# Mutating a helical minibinder against a Bacteroidota transcriptional regulator

The starting design was a 64-residue minibinder that laid two helices against a mostly helical surface of its target, a transcriptional regulator from Bacteroidota (possibly just one domain of it). All structures and binding outcomes here were computed, and none was measured in an assay.

Target: MEAITPNEEQVMQLLWQLEKALIRDILNLLPDPKPPYTTLASIIKQLENKGYVNHKSYGKTNEYFPLISKSQYQSKSLNKLVKNYFDGSAQNMLSFMVKENKISDQDIQELQKLIENFNKPEES

Starting design: MSRAERNERLIRILEILMERAEEAFYELVREREGDASEEEIERIAREDAREFKSAARFLIEYLQ

Modelled complex:
């Protein structure tokens, strides 16, 4: 799945919160200073092109909704980092990052299980 | 240990990882991208750390 920018992710976070929204609804929730409406519309168009969002038309107005769940997105992002830096080993990632923090092997294993269950294939 | 006590411990560990993420990914990127400029190393590390922290924050919410 194609990567999204920080601005696109910010919009996705709002869409996951709203579940469905007009562009105006999203704009109203963005922090100040707000982008122009047309800039936000362009960001949403890019998210549609990347397959993260779709819309339903009501006359002249489009209602947007996410196609990818927040859980699916976050799992994919974490898997990418684990593959890029740690050869697919969540345990290696955790061991590297926790070094001098004196975290027990059992706690590392429990976190590893949480991460692996979070990344579980669709059916289990 | 109770599930709630275990979850609190895991949340605390995830918070520690989030605090260390930028330093950790800077080390990883510098090791892997030895020919890159300091600015490029910092840019890549900051973005990867941001993605890690976003995922860690989601896991914290899941445990709560």

The binder's first helix ran from target E110 and L111, past M97, to Y85. Its second helix returned along target L81, L78 and Q74 to reach L114 and F118. Mutated positions always belong to the binder, and each mutant was compared with the baseline, the best design up to that point.

## 1. F to S at position 25, D to L at position 48

Binder F25 lay against target L81, Y85 and M97, while binder D48 touched the same L81 and hydrogen-bonded to Y85. Replacing both gave a predicted loss. The mutant could not be placed reliably on the target. Removing either the aromatic ring or the hydrogen bond may have been responsible.

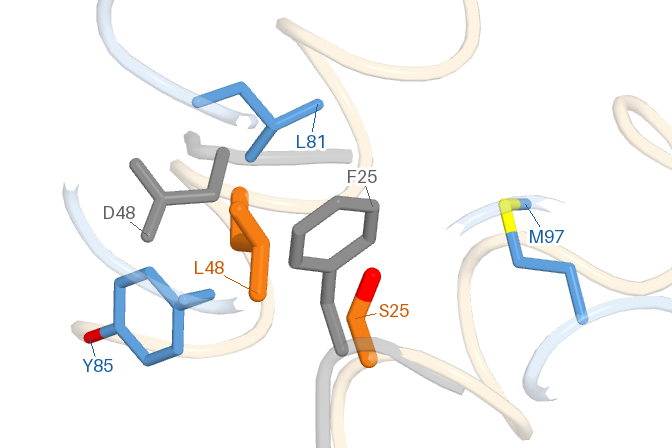
F to S at position 25 and D to L at position 48, with old side chains gray, new ones orange, and target L81, Y85 and M97 blue. Throughout, dashed lines are the polar contacts of just the one model drawn; some don't hold up in repeat predictions, and the text doesn't count them.

## 2. L to W at position 10

Binder L10 rested on target E110 and L111. With tryptophan, predicted affinity was lower. No trustworthy binding geometry emerged, so crowding by the large indole ring is only a guess.

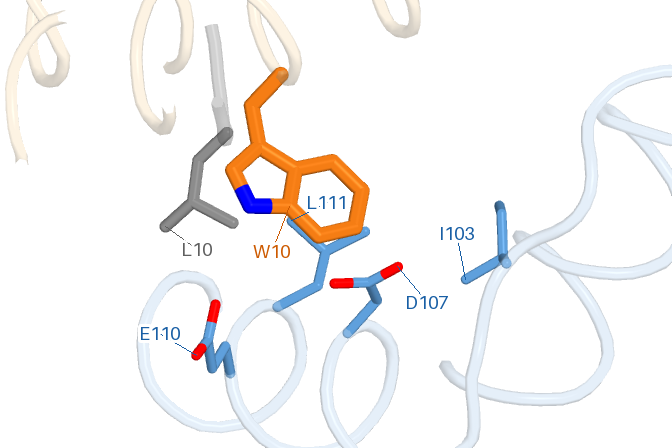
L to W at position 10, with target I103, D107, E110 and L111.

## 3. E to I at position 51

Binder E51 formed a salt bridge with target K80. The mutation brought a large predicted gain and entered the baseline. The isoleucine packed against target S77 and L81. Covering that leucine with a nonpolar side chain was probably worth more than the charge pair, whose partners can also be satisfied by water.

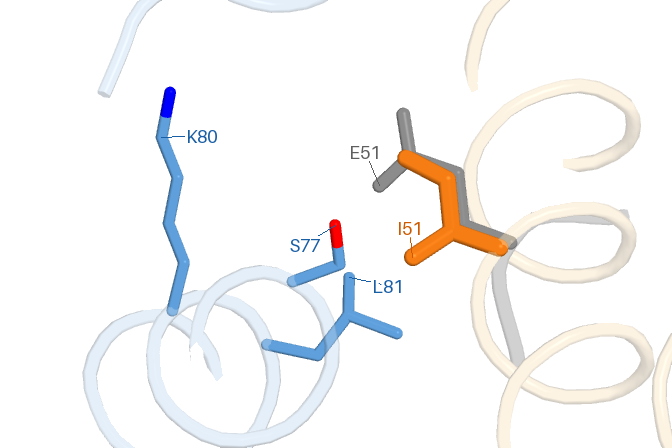
E to I at position 51, with target S77, K80 and L81.

## 4. D to R at position 48

Binder D48 contacted target L81 and hydrogen-bonded to target Y85. Reversing its charge was predicted to be damaging. Arginine still touched both residues, but the hydrogen bond disappeared, as did the contact between binder F25 and target Y85. Aspartate can accept a hydrogen bond from a tyrosine hydroxyl, a role the arginine side chain presumably could not fill.

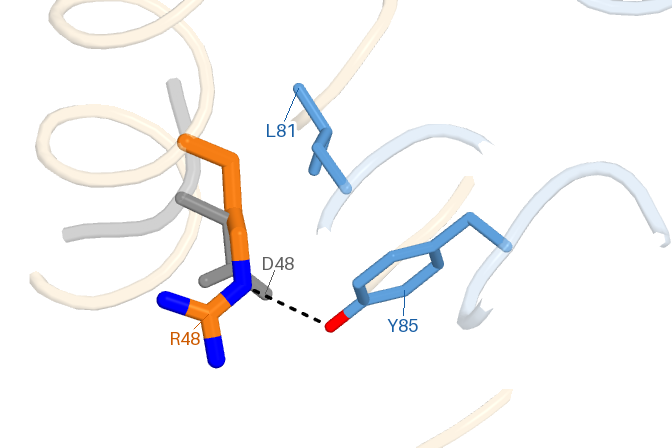
D to R at position 48, with target L81 and Y85.

## 5. L to H at position 59, L to F at position 63

Both binder leucines met target L114, and the one at position 59 also reached target F118. Predicted affinity was much lower for this mutant, and its placement was uncertain. Polar histidine may have suited the hydrophobic patch poorly, or phenylalanine may have been too bulky; their effects could not be separated.

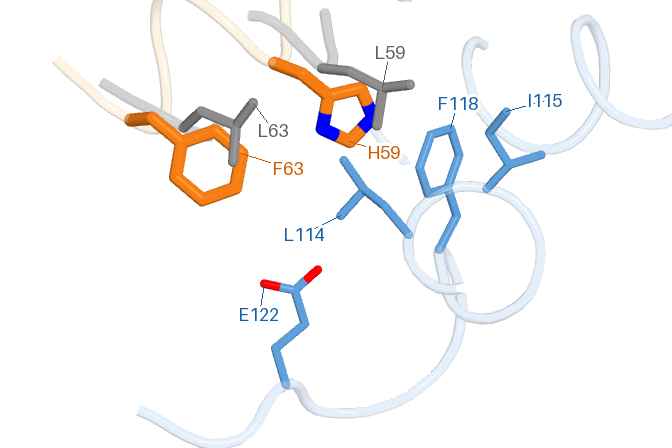
L to H at position 59 and L to F at position 63, with target L114, I115, F118 and E122.

## 6. A to L at position 55

Binder A55 touched target L78, and its backbone hydrogen-bonded to target Q74. The result was a large predicted loss. Leucine reached target L78, I115 and F118, but the hydrogen bond vanished. Binder F58 also lost target K70 and S71, and binder L59 lost target L114. Accommodating this particular side chain seemingly displaced its neighbours.

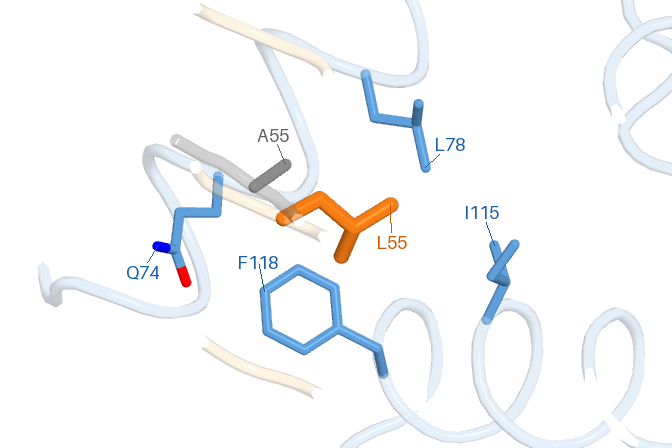
A to L at position 55, with target Q74, L78, I115 and F118.

## 7. R to Y at position 32

Binder R32 leaned on target Y85 and hydrogen-bonded to the backbone of target N84. Tyrosine lowered predicted affinity. It kept the packing without the hydrogen bond, and far away, binder S54, F58 and E61 lost interactions with target Q74 or K70. The rigid ring may have shifted how the whole binder sat.

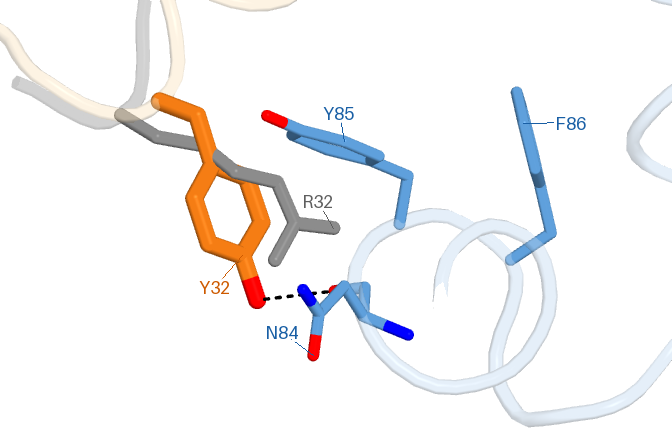
R to Y at position 32, with target N84, Y85 and F86.

## 8. I to M at position 16

Binder I16 only grazed target N101. Methionine was predicted to be tolerated, with no clear change, and was not kept. It packed against target N101 and I103, while binder S54 and F58 lost interactions around target Q74 and K70. These changes may have cancelled out.

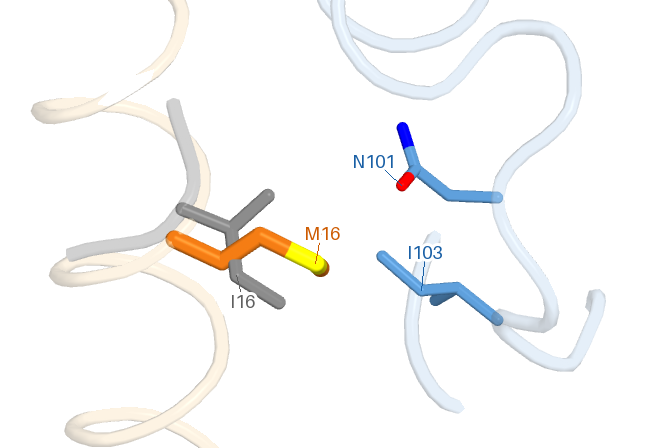
I to M at position 16, with target N101 and I103.

## 9. D to M at position 48, A to N at position 55

Binder D48 engaged target L81 and Y85, and binder A55 engaged target Q74 and L78. Together the mutations produced a predicted loss. Asparagine hydrogen-bonded to the backbone of target Q74 and touched target L78 and F118. Methionine preserved the packing but lacked the hydrogen bond to target Y85, and binder F25 slipped off target L81 and Y85. The resemblance to mutant 4 casts suspicion on position 48, though either mutation could have contributed.

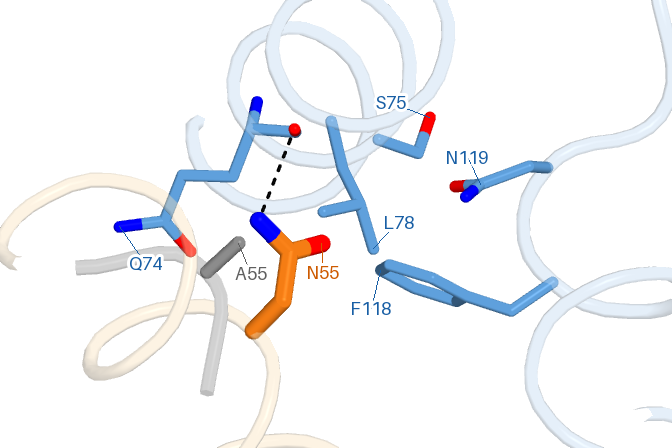
A to N at position 55, with target Q74, S75, L78, F118 and N119.

## 10. F to Y at position 58

Binder F58 sat among target K70, S71, Q74 and F118. Predicted affinity was higher with tyrosine, which joined I51 in the baseline. Its partners were unchanged, so the contacts do not explain the gain. A hydroxyl may simply suit these partly polar surroundings while leaving the ring's packing intact.

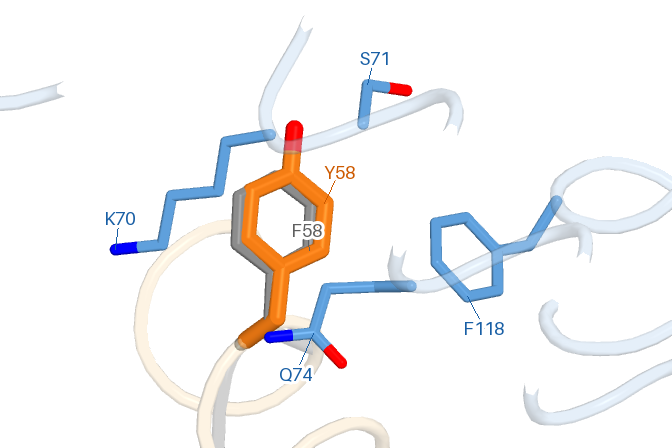
F to Y at position 58, with target K70, S71, Q74 and F118.

## 11. A to F at position 55

Binder A55 still touched target L78 and made its backbone hydrogen bond to target Q74. Predicted affinity stayed about the same, and alanine was retained. Phenylalanine gave up the hydrogen bond but contacted target Q74, L78, I115 and F118. Binder Y62 gained target F118, while binder F52 lost target L78. Size alone therefore seems unlikely to explain mutant 6: a flat ring may fit better than leucine, although the baseline had also changed.

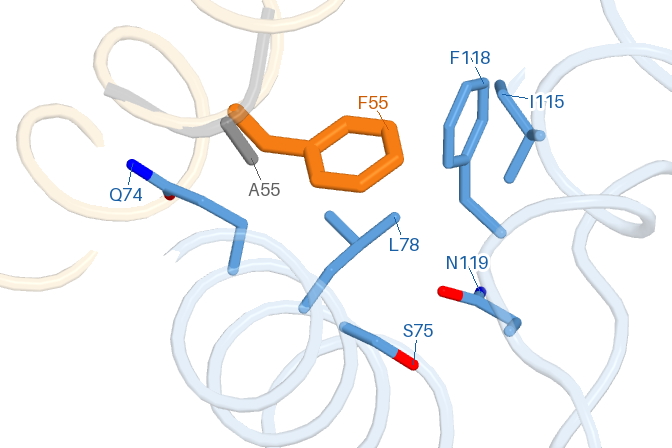
A to F at position 55, with target Q74, L78, I115 and F118.

## 12. Y to R at position 58

The ring of binder Y58 lay against target K70, S71, Q74 and F118. Arginine was predicted to be severely damaging. It hydrogen-bonded to target S71 but packed only against F118, and binder R50 and S54 lost contacts with target P6 and E9, respectively. The new hydrogen bond apparently could not replace a broad aromatic surface, and positive charge near target K70 may have added a penalty.

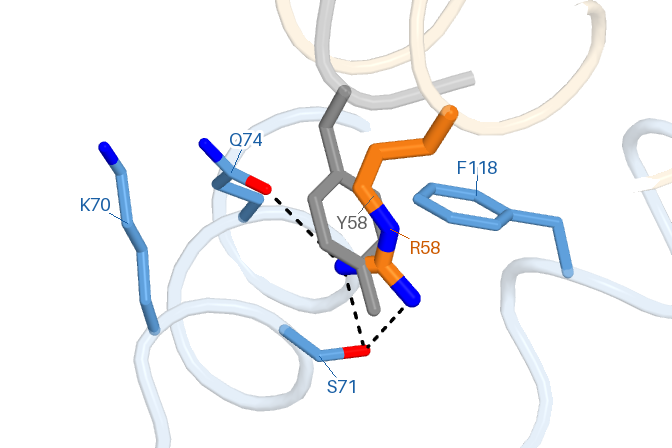
Y to R at position 58, with target K70, S71, Q74 and F118.

## 13. F to L at position 52

Binder F52 spanned target L78, M93 and M97. A predicted loss followed the mutation. Leucine kept both methionines but no longer reached target L78, and binder S54 lost its hydrogen bonds to target E9 and Q74. The position seemed to need phenylalanine's reach as well as its hydrophobicity.

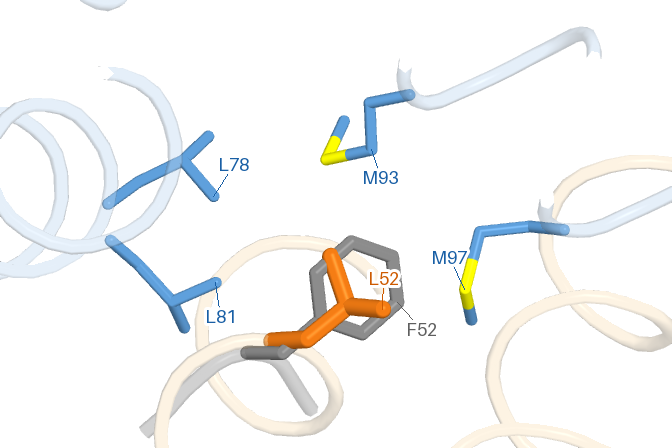
F to L at position 52, with target L78, L81, M93 and M97.

## 14. R to K at position 32, A to M at position 56

Binder R32 contacted target Y85 and the backbone of N84, whereas binder A56 had no consistent target partner. The pair yielded a predicted gain, and both mutations were carried forward. Lysine stayed against target Y85 without the backbone hydrogen bond, and methionine reached target L78. Added hydrophobic packing is a plausible cause, but neither mutation was tried alone.

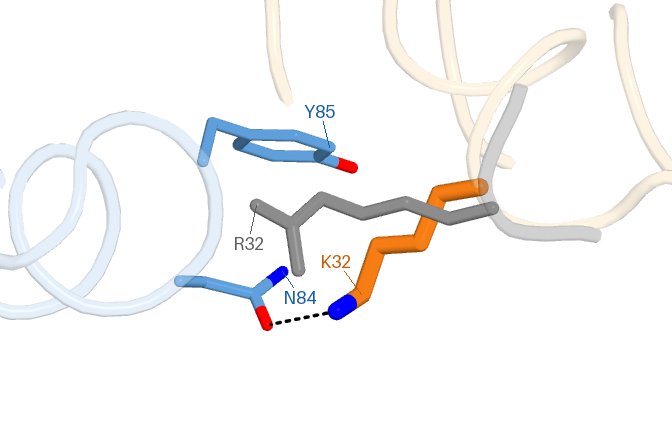
R to K at position 32, with target N84 and Y85.

## 15. A to I at position 55

In this baseline, binder A55 touched only target L78. Predicted affinity was lower with isoleucine. It contacted target S77 and L78, but binder I51 lost the former and binder F52 the latter. Like leucine earlier, this branched side chain appeared to make contacts at its neighbours' expense.

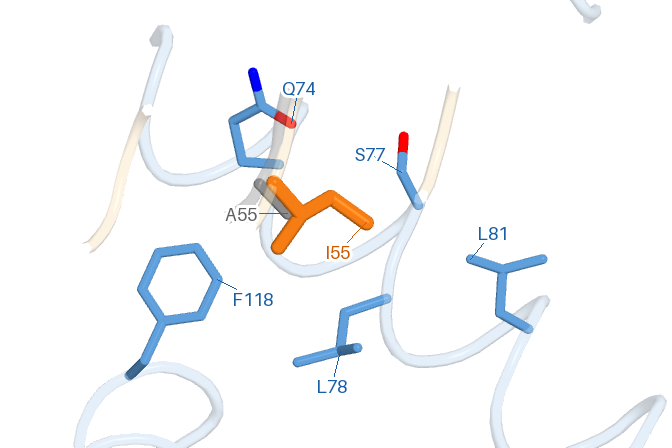
A to I at position 55, with target Q74, S77, L78, L81 and F118.

## 16. Y to R at position 58

With K32 and M56 now in the binder, its Y58 still met target K70, S71, Q74 and F118. Arginine again caused a large predicted loss. It touched only target S71 and F118, binder E61 lost its salt bridge to target K70, and binder F52 and M56 both left target L78. The repeat suggests that the ring helped seat the second helix.

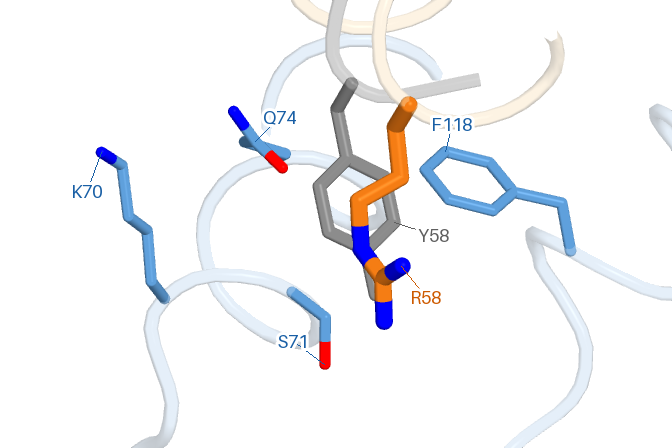
Y to R at position 58, beside target K70, S71, Q74 and F118.

## The final design and what the predictions favor

Mutant 14 was the best design, with a confidently modelled interface and much higher predicted affinity than the start. It carried R to K at position 32, E to I at position 51, A to M at position 56 and F to Y at position 58.

Final design: MSRAERNERLIRILEILMERAEEAFYELVREKEGDASEEEIERIAREDARIFKSAMRYLIEYLQ

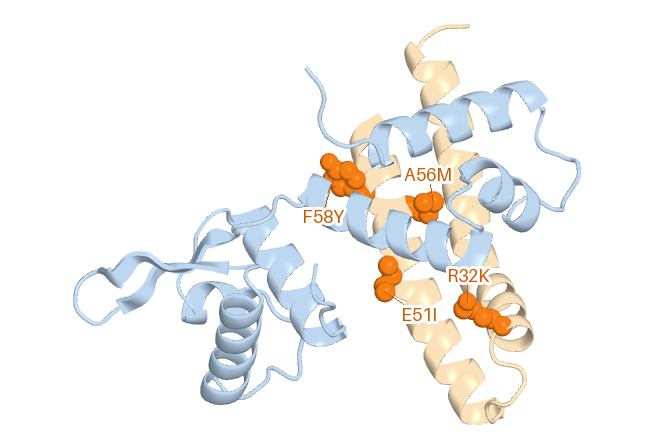
The final complex, with the target pale blue, the binder pale orange and side chains that differ from the start as orange spheres.

The predictions favor hydrophobic coverage of target L78 and L81, with isoleucine at binder position 51 and phenylalanine at 52. Methionine at 56 and lysine at 32 are supported only as a pair. At position 58 they favor an aromatic ring, preferably tyrosine, and at 48 an aspartate that hydrogen-bonds to target Y85. They also favor keeping binder L10 and, on the weaker evidence of double mutants, F25, L59 and L63.

They argue against arginine at binder positions 48 or 58, tryptophan at 10, tyrosine at 32 and leucine at 52. At position 55, alanine was sufficient and phenylalanine was predicted to be tolerated, but leucine and isoleucine were disfavored, probably because their added contacts disturbed the packing around them.